Helical minibinders against a loop surface of barley plastocyanin

A tyrosine sits at the heart of this site on barley plastocyanin, a copper protein of photosynthetic electron transfer. With two prolines it forms a small hydrophobic patch, built from loops and bordered by glutamates. Everything said here about structure and binding comes from computational prediction, and none of it is measured.

Target sequence: QDVLLGANGGVLVFEPNDFSVKAGETITFKNNAGYPHNVVFDEDAVPSGVDVSKISQEEYLTAPGETFSVTLTVPGTYGFYCEPHAGAGMVGKVTVN

Starting binder, 79 residues: GSSRKRSARDEKVYRRLRRLAERLARELPPEDREEYLRNAREIIENMLDGGLSLEEAVERLVTLKERMMRAAALRARAQ

Predicted structure:
Amino acid sequence: QDVLLGANGGVLVFEPNDFSVKAGETITFKNNAGYPHNVVFDEDAVPSGVDVSKISQEEYLTAPGETFSVTLTVPGTYGFYCEPHAGAGMVGKVTVN
Amino acid sequence: GSSRKRSARDEKVYRRLRRLAERLARELPPEDREEYLRNAREIIENMLDGGLSLEEAVERLVTLKERMMRAAALRARAQ
């Protein structure tokens, strides 16, 4: 599952911002436009027992084409956001089956 | 307020923004980097003192770099 960090034209969104993966499937976030970006999982919006510090990319991605990959193993719904751009609506949700 | 007291979270955010500023400075000509980093430090400190949100601080760091890039390009074209 690929996810753009910023849509073409510099729109501050994850693209897609609501998707599903199988447990253990790789999710790759790619720095596309409107950087810098990060990917922070919300500890109040993840399955019980998930350590968000283990799955988040808190450091900024600054270069075009830079990537962050993660695998999620606990089934459930995970909320995530770009920390500097959450106020502009750069938030997402992944459902792990 | 004006207090420089920092939690562990604030220190992590400070270091993350400092590393961001260092990477943005590398996009500038070498002669412009020290000026960029001085101004970037002020922006980050203003955010930590409560004068800017994180979103505003990141925007100012990028905008400053873009403006300095444009100024450098204009100097190069005047040659």

From the binder's helix 1, Leu17 and Leu20 meet that tyrosine, target Tyr60, while Arg16 and Arg19 pair with nearby glutamates. Helix 3 lies across target Pro36 and Pro84. Each mutant is made from the running best, initially this design, and compared with it.

The first mutant has Leu20→Ile and Glu55→Tyr. The leucine rests on target Pro36 and Tyr60, and the glutamate, in helix 3, on target Pro84. Introduced into this binder, the pair is a large setback for predicted binding. No reliable complex emerges, so the contacts cannot tell us which swap is responsible.

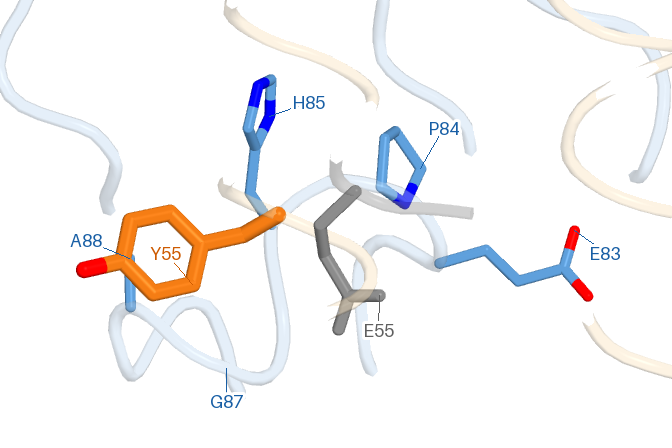
Glu55→Tyr near target Glu83, Pro84 and His85, with the old side chain gray, the new one orange and target residues blue. Throughout, dashed lines are the polar contacts of just the one model drawn; some don't hold up in repeat predictions, and the text doesn't count them.

Next come Gly1→Ser, at a terminus with no steady contact, and Val58→Ile, where the helix 3 valine sits on target Pro36 and Pro84. The pair is worth a look, because so modest a change impairs predicted binding. Ile58 keeps both prolines and adds target Tyr60, but binder Arg23 slips off target Thr62 and binder Glu55 shifts from target Pro84 to His85. The extra methyl may disturb how the helices sit.

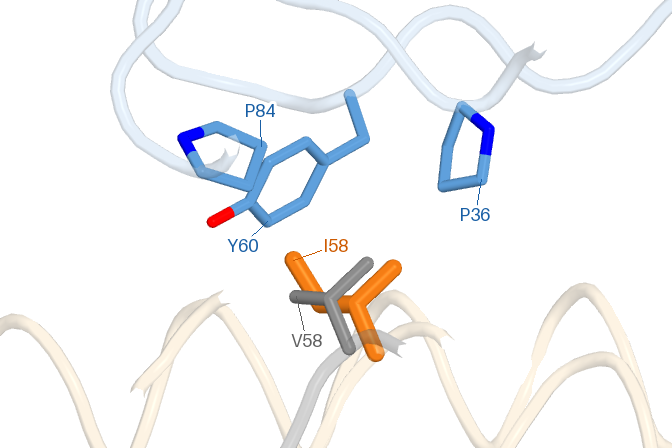
Val58→Ile among target Pro36, Tyr60 and Pro84.

Arg16→Asn, Leu20→Gln and Arg23→Trp all fall in helix 1. Arg16 forms salt bridges with target Glu58 and Glu83, Leu20 covers the hydrophobic patch, and Arg23 hydrogen-bonds to the backbone of target Tyr60. This variant is predicted to bind far worse and has no dependable placement. Removing two positive charges while making a hydrophobic contact polar probably costs too much at once.

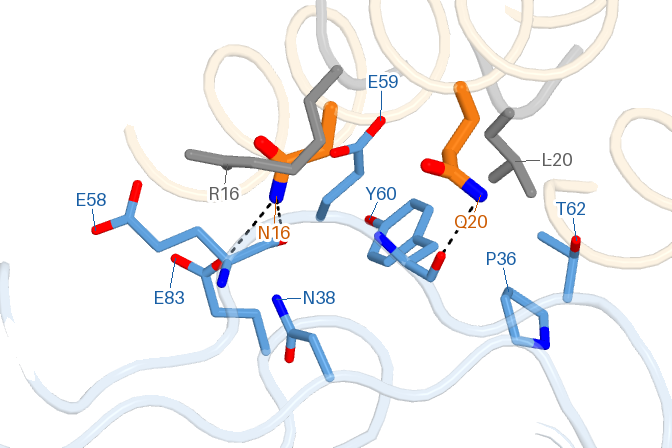
Arg16→Asn and Leu20→Gln with target Pro36, Glu58, Tyr60 and Glu83.

Another mutant combines Lys12→Asn, Arg16→Lys, Arg23→His and Leu54→Arg. Lys12 has no steady partner, the arginines hold the target's glutamates and backbone, and Leu54 in helix 3 leans on target Glu83 and Pro84. Assessed computationally, it falls far short of the running best. Its position on the target is uncertain, leaving the cause open.

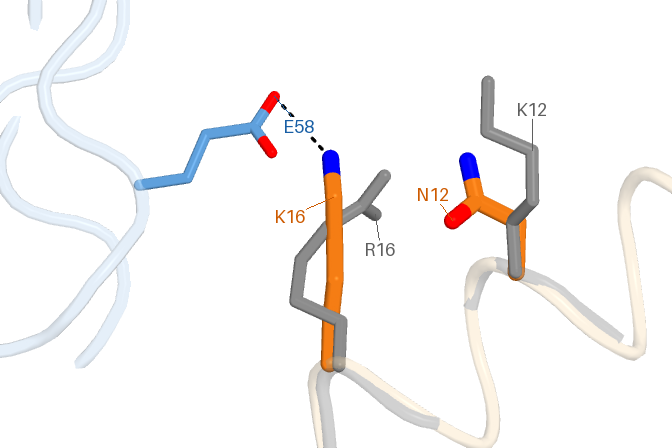
Arg16→Lys and Lys12→Asn near target Glu58, with the old binder overlaid on the new pose.

Arg16→Phe, Arg23→Ser and Leu54→Gln replace the same two arginines and the leucine on target Glu83 and Pro84. Together they are a large setback for modelled binding, and no trustworthy interface forms. Lost charge complementarity and lost hydrophobic cover could both contribute.

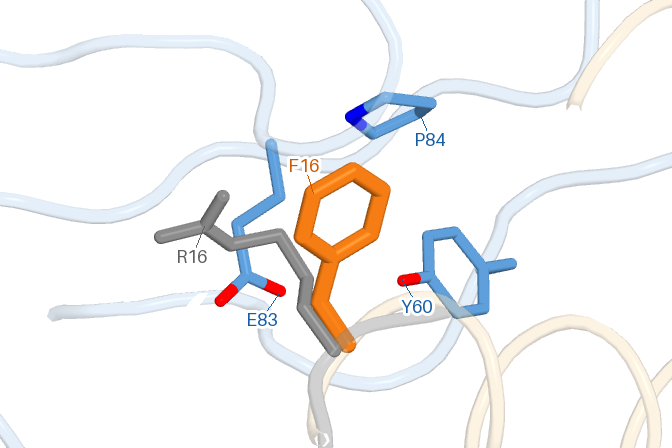
Arg16→Phe with target Tyr60, Glu83 and Pro84, the old binder superposed on the new pose.

Arg16→His, Leu20→Met and Arg23→Asn revisit the helix 1 trio around target Tyr60. This set deserves a look, because it hardly moves predicted binding. His16 hydrogen-bonds to target Glu59, Met20 spans target Pro36, Tyr60 and Thr62, and Asn23 only grazes the surface. Binder Lys12 picks up a salt bridge to target Glu58, which may offset those lost. The starting design remains the running best.

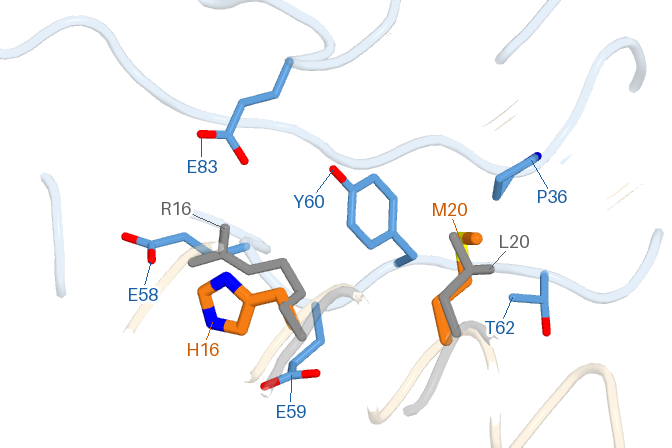
Arg16→His and Leu20→Met against target Pro36, Glu58, Glu59, Tyr60 and Thr62.

Now take Arg23→Lys with Glu59→Asp. The arginine touches target Tyr60 and Thr62, while the binder's own Glu59, in helix 3, has no steady contact. The variant is predicted to bind better and becomes the running best. Lys23 keeps the arginine's contacts and adds a salt bridge to Glu66 on a target strand, and Asp59 hydrogen-bonds to target Tyr35. Both shorter side chains seem to place their charged ends more usefully, though either could account for the gain.

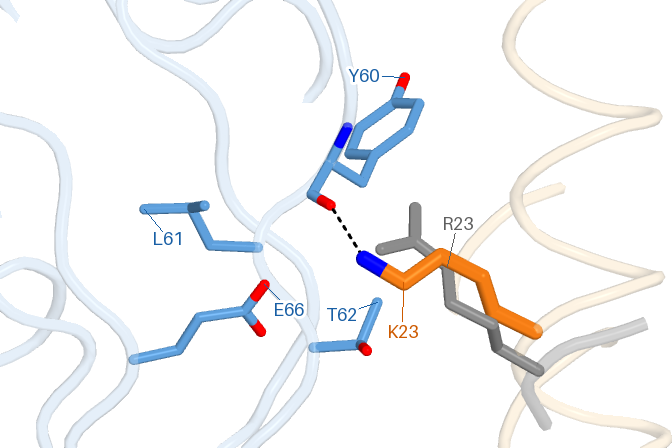
Arg23→Lys beside target Tyr60, Leu61, Thr62 and Glu66.

On that background come Leu17→Met, Arg19→Tyr, Leu20→Val and Glu55→Val. Both leucines touch target Tyr60, Arg19 pairs with target Glu59, and Glu55 now lies against target His85. In the prediction, this binder badly underperforms the running best and finds no convincing placement. As with isoleucine earlier, a β-branched residue at binder position 20 may fit less well than leucine or methionine, but both mutants also replace Glu55.

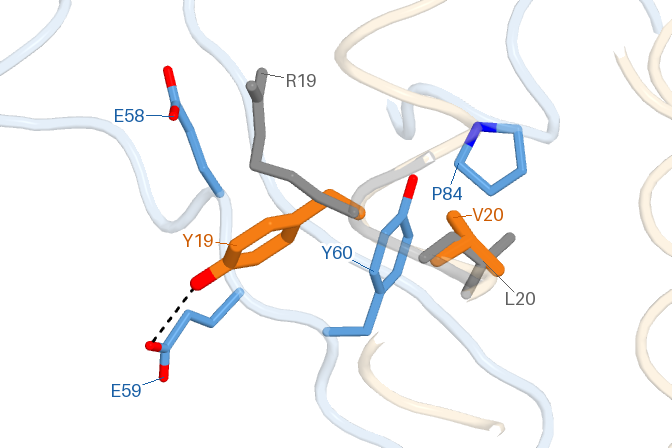
Arg19→Tyr and Leu20→Val with target Glu58, Glu59, Tyr60 and Pro84, the old binder overlaid on the new pose.

Val13→Arg, Val62→Ala and Thr63→Ile alter the edges of the interface. Val13 in helix 1 brushes target Glu83; in helix 3, Val62 touches target Tyr35 and Pro36, and Thr63 has no steady partner. These swaps are neutral for predicted binding and are not kept. Arg13 forms a salt bridge with target Glu83, Ala62 retains the valine's partners, and Ile63 skims target Tyr35. A peripheral ion pair may earn little because it competes with water.

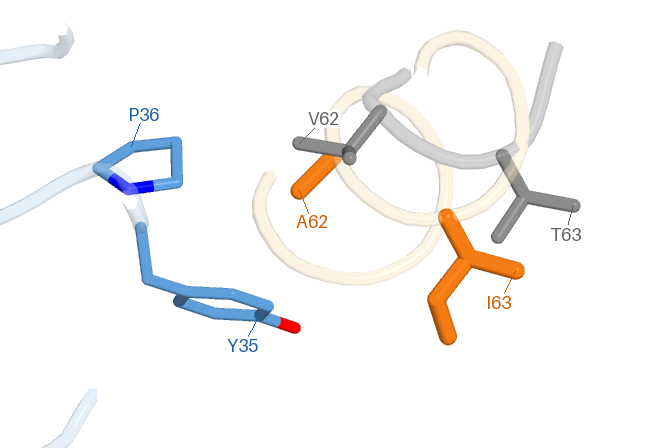
Val62→Ala and Thr63→Ile beside target Tyr35 and Pro36.

Arg16→His, Lys23→Tyr, Leu54→Ile and Asp59→Ile replace side chains that engage, respectively, target Glu58, Glu66, Pro84 and Tyr35. The combination merits attention, because it severely impairs predicted binding. There is no reliable complex to inspect. His16 is tolerated in an earlier mutant, so the accompanying swaps probably matter.

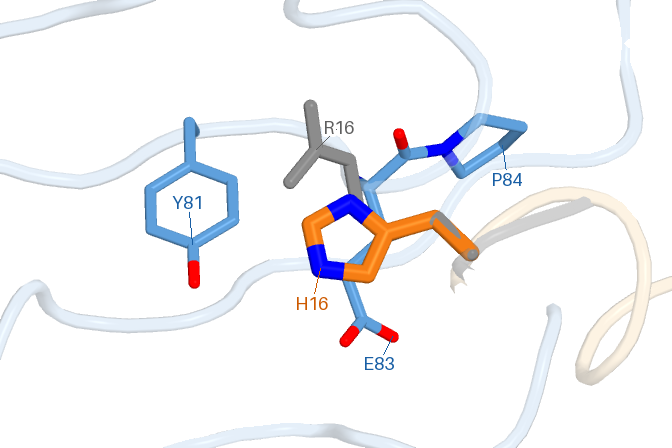
Arg16→His with target Tyr81, Glu83 and Pro84, the old binder superposed on the new pose.

Lys23→Arg, Leu54→Gln and Val58→Ile change the partner of target Glu66 and two hydrophobic residues over target Pro84. This variant is expected to bind far worse, and its docking is unresolved. Since the starting design docks with Arg23, the helix 3 swaps are the likelier cause.

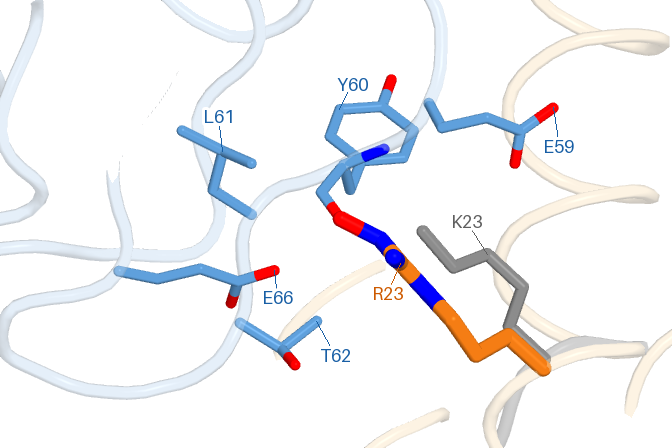
Lys23→Arg near target Tyr60, Thr62 and Glu66, with the old binder laid over the new pose.

Val13→Arg and Thr63→Ile now appear as a pair, replacing a valine that just reaches target Glu83 and a threonine without steady contact. As modelled, the binder performs like the running best, which stays. Arg13 again pairs with target Glu83, and binder Lys12 with target Glu58, but binder Lys23 lets go of target Thr62 and Glu66. The gains and losses plausibly cancel.

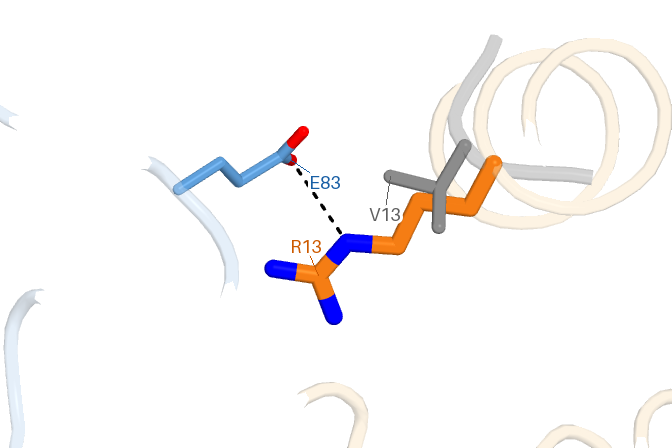
Val13→Arg beside target Glu83.

Val13→Arg and Val62→Ala are next joined by Met47→Trp in helix 2 and Leu52→Ile in a loop. Val13 grazes target Glu83, Val62 meets target Tyr35 and Pro36, and the other two make no steady contact. Introduced together, they improve predicted binding, and all four carry forward. Arg13 lies against target Glu83 in a salt bridge, Ala62 keeps its partners, and binder Leu24 and Val58 reach target Thr62 and Tyr60, respectively. Trp47 and Ile52 stay off the interface, yet the other two swaps also occur in a neutral mutant, so these may help indirectly by adjusting the helical bundle.

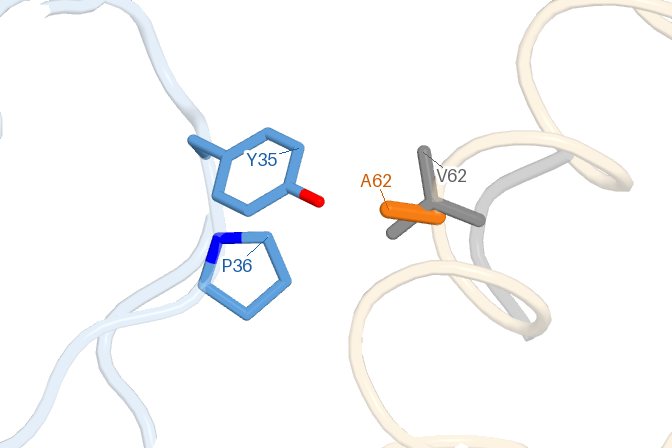
Val62→Ala against target Tyr35 and Pro36.

Consider Arg16→Lys, Lys23→Leu, Leu24→Met and Asp59→Trp. The basic residues pair with target Glu58, Glu83 and Glu66, Leu24 touches target Thr62, and Asp59 bonds to target Tyr35. The set is instructive, because it weakens predicted binding. Lys16 preserves both of its salt bridges and Met24 finds target Pro36, but Leu23 makes only glancing contact and Trp59 nothing steady. Binder Arg19 and Ala62 also lose their partners. The missing polar bonds at positions 23 and 59 are a reasonable explanation.

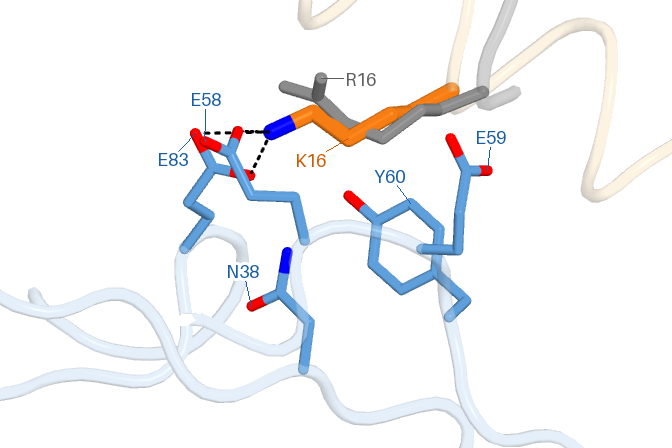
Arg16→Lys among target Glu58, Glu59, Tyr60 and Glu83.

Leu48→Ala in helix 2, with Thr63→Ile and Met69→Ala in helix 3, changes three residues that have no steady hold on the target. The variant is predicted to bind slightly better and becomes the running best. Ile63 brushes target Tyr35 and neither alanine engages the target, so the contacts do not really explain this small gain.

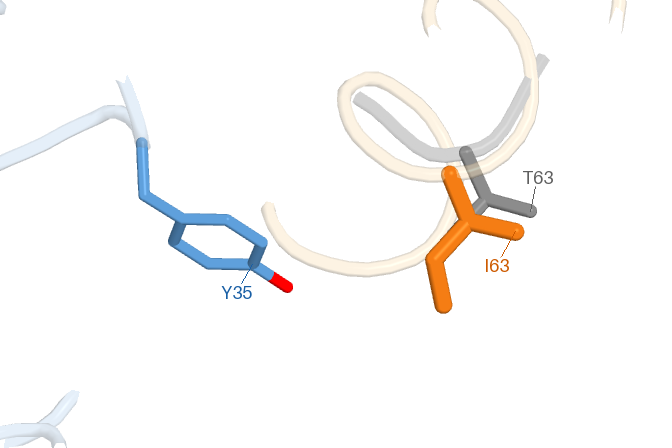
Thr63→Ile near target Tyr35.

Leu24→Phe, Glu27→Gln, Ala62→Val and Arg67→Ala follow. In helix 1, Leu24 now touches target Pro36 and Thr62, and Glu27 hydrogen-bonds to that threonine. In helix 3, Ala62 meets target Tyr35 and Pro36, while Arg67 has no steady partner. By the computed comparison, this binder performs like the running best and is not kept. Phe24 retains the proline and Val62 both partners, but Gln27 disengages and binder Lys23 loses its salt bridge. Added packing by binder Arg13 and Arg19 may compensate.

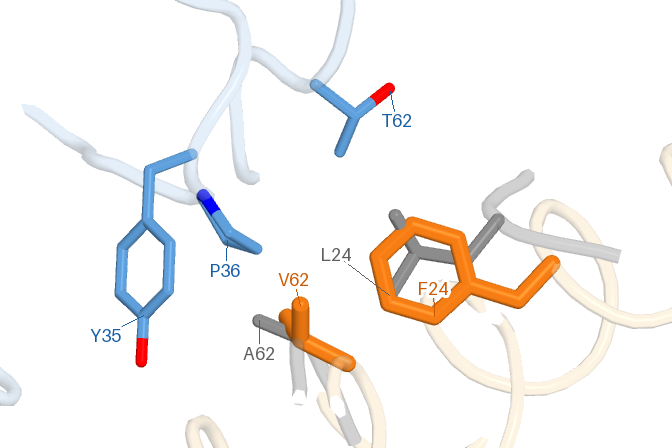
Ala62→Val and Leu24→Phe with target Tyr35, Pro36 and Thr62.

Lys23→Arg and Val58→Ile replace the lysine on target Tyr60, Thr62 and Glu66 and the valine on target Pro36, Tyr60 and Pro84. In this binder, the pair is a setback for predicted binding. Both new residues keep those partners, but binder Glu27 loses its hydrogen bond, and binder Glu55 and Asp59 no longer lie against target Pro84 and Tyr35. All three mutants containing Ile58 fare worse, suggesting that it crowds the interface, although it is never tested alone.

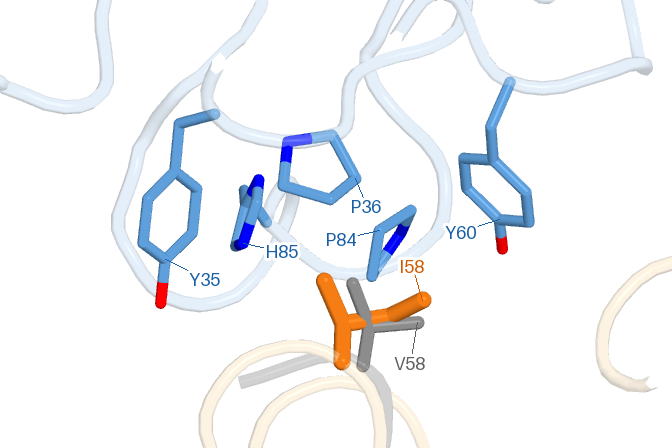
Val58→Ile amid target Tyr35, Pro36, Tyr60, Pro84 and His85.

The best design overall carries Val13→Arg, Arg23→Lys, Met47→Trp, Leu48→Ala, Leu52→Ile, Glu59→Asp, Val62→Ala, Thr63→Ile and Met69→Ala. It is predicted to bind far better than the start, with a confidently modelled interface.

Its sequence: GSSRKRSARDEKRYRRLRRLAEKLARELPPEDREEYLRNAREIIENWADGGISLEEAVDRLAILKERMARAAALRARAQ

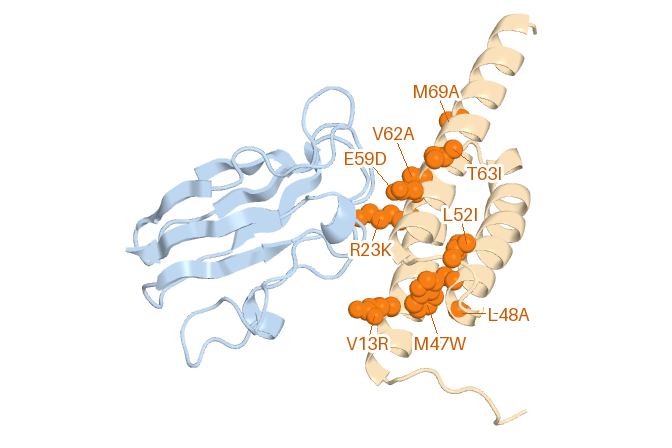
The whole final complex, with the target pale blue, the binder pale orange and side chains that differ from the start as orange spheres.

For this target, the predictions favor a closely fitted hydrophobic center, with binder Leu20, Leu54 and Val58 covering target Pro36, Tyr60 and Pro84. Methionine is tolerated at binder position 20. The margin is more forgiving, accepting leucine or phenylalanine at 24 and alanine or valine at 62.

Around that center, they favor positive charge facing the target's glutamates: binder Arg13 to Glu83, Arg16 to Glu58 and Glu83, Arg19 to Glu59, and Lys23 to Glu66. Lys23 also bonds to the backbone of target Tyr60, and binder Glu27 and Asp59 add hydrogen bonds, the former to target Thr62 and the latter to target Tyr35 and His85. An extra salt bridge does not by itself ensure a predicted gain.

The predictions argue against isoleucine at binder position 58, β-branched or polar residues at 20, replacing Leu54, and hydrophobic or aromatic residues at 23, 55 and 59. Each of these cautions comes from swaps made in combination, so it is firmest where the pattern recurs, as it does at 54 and 58.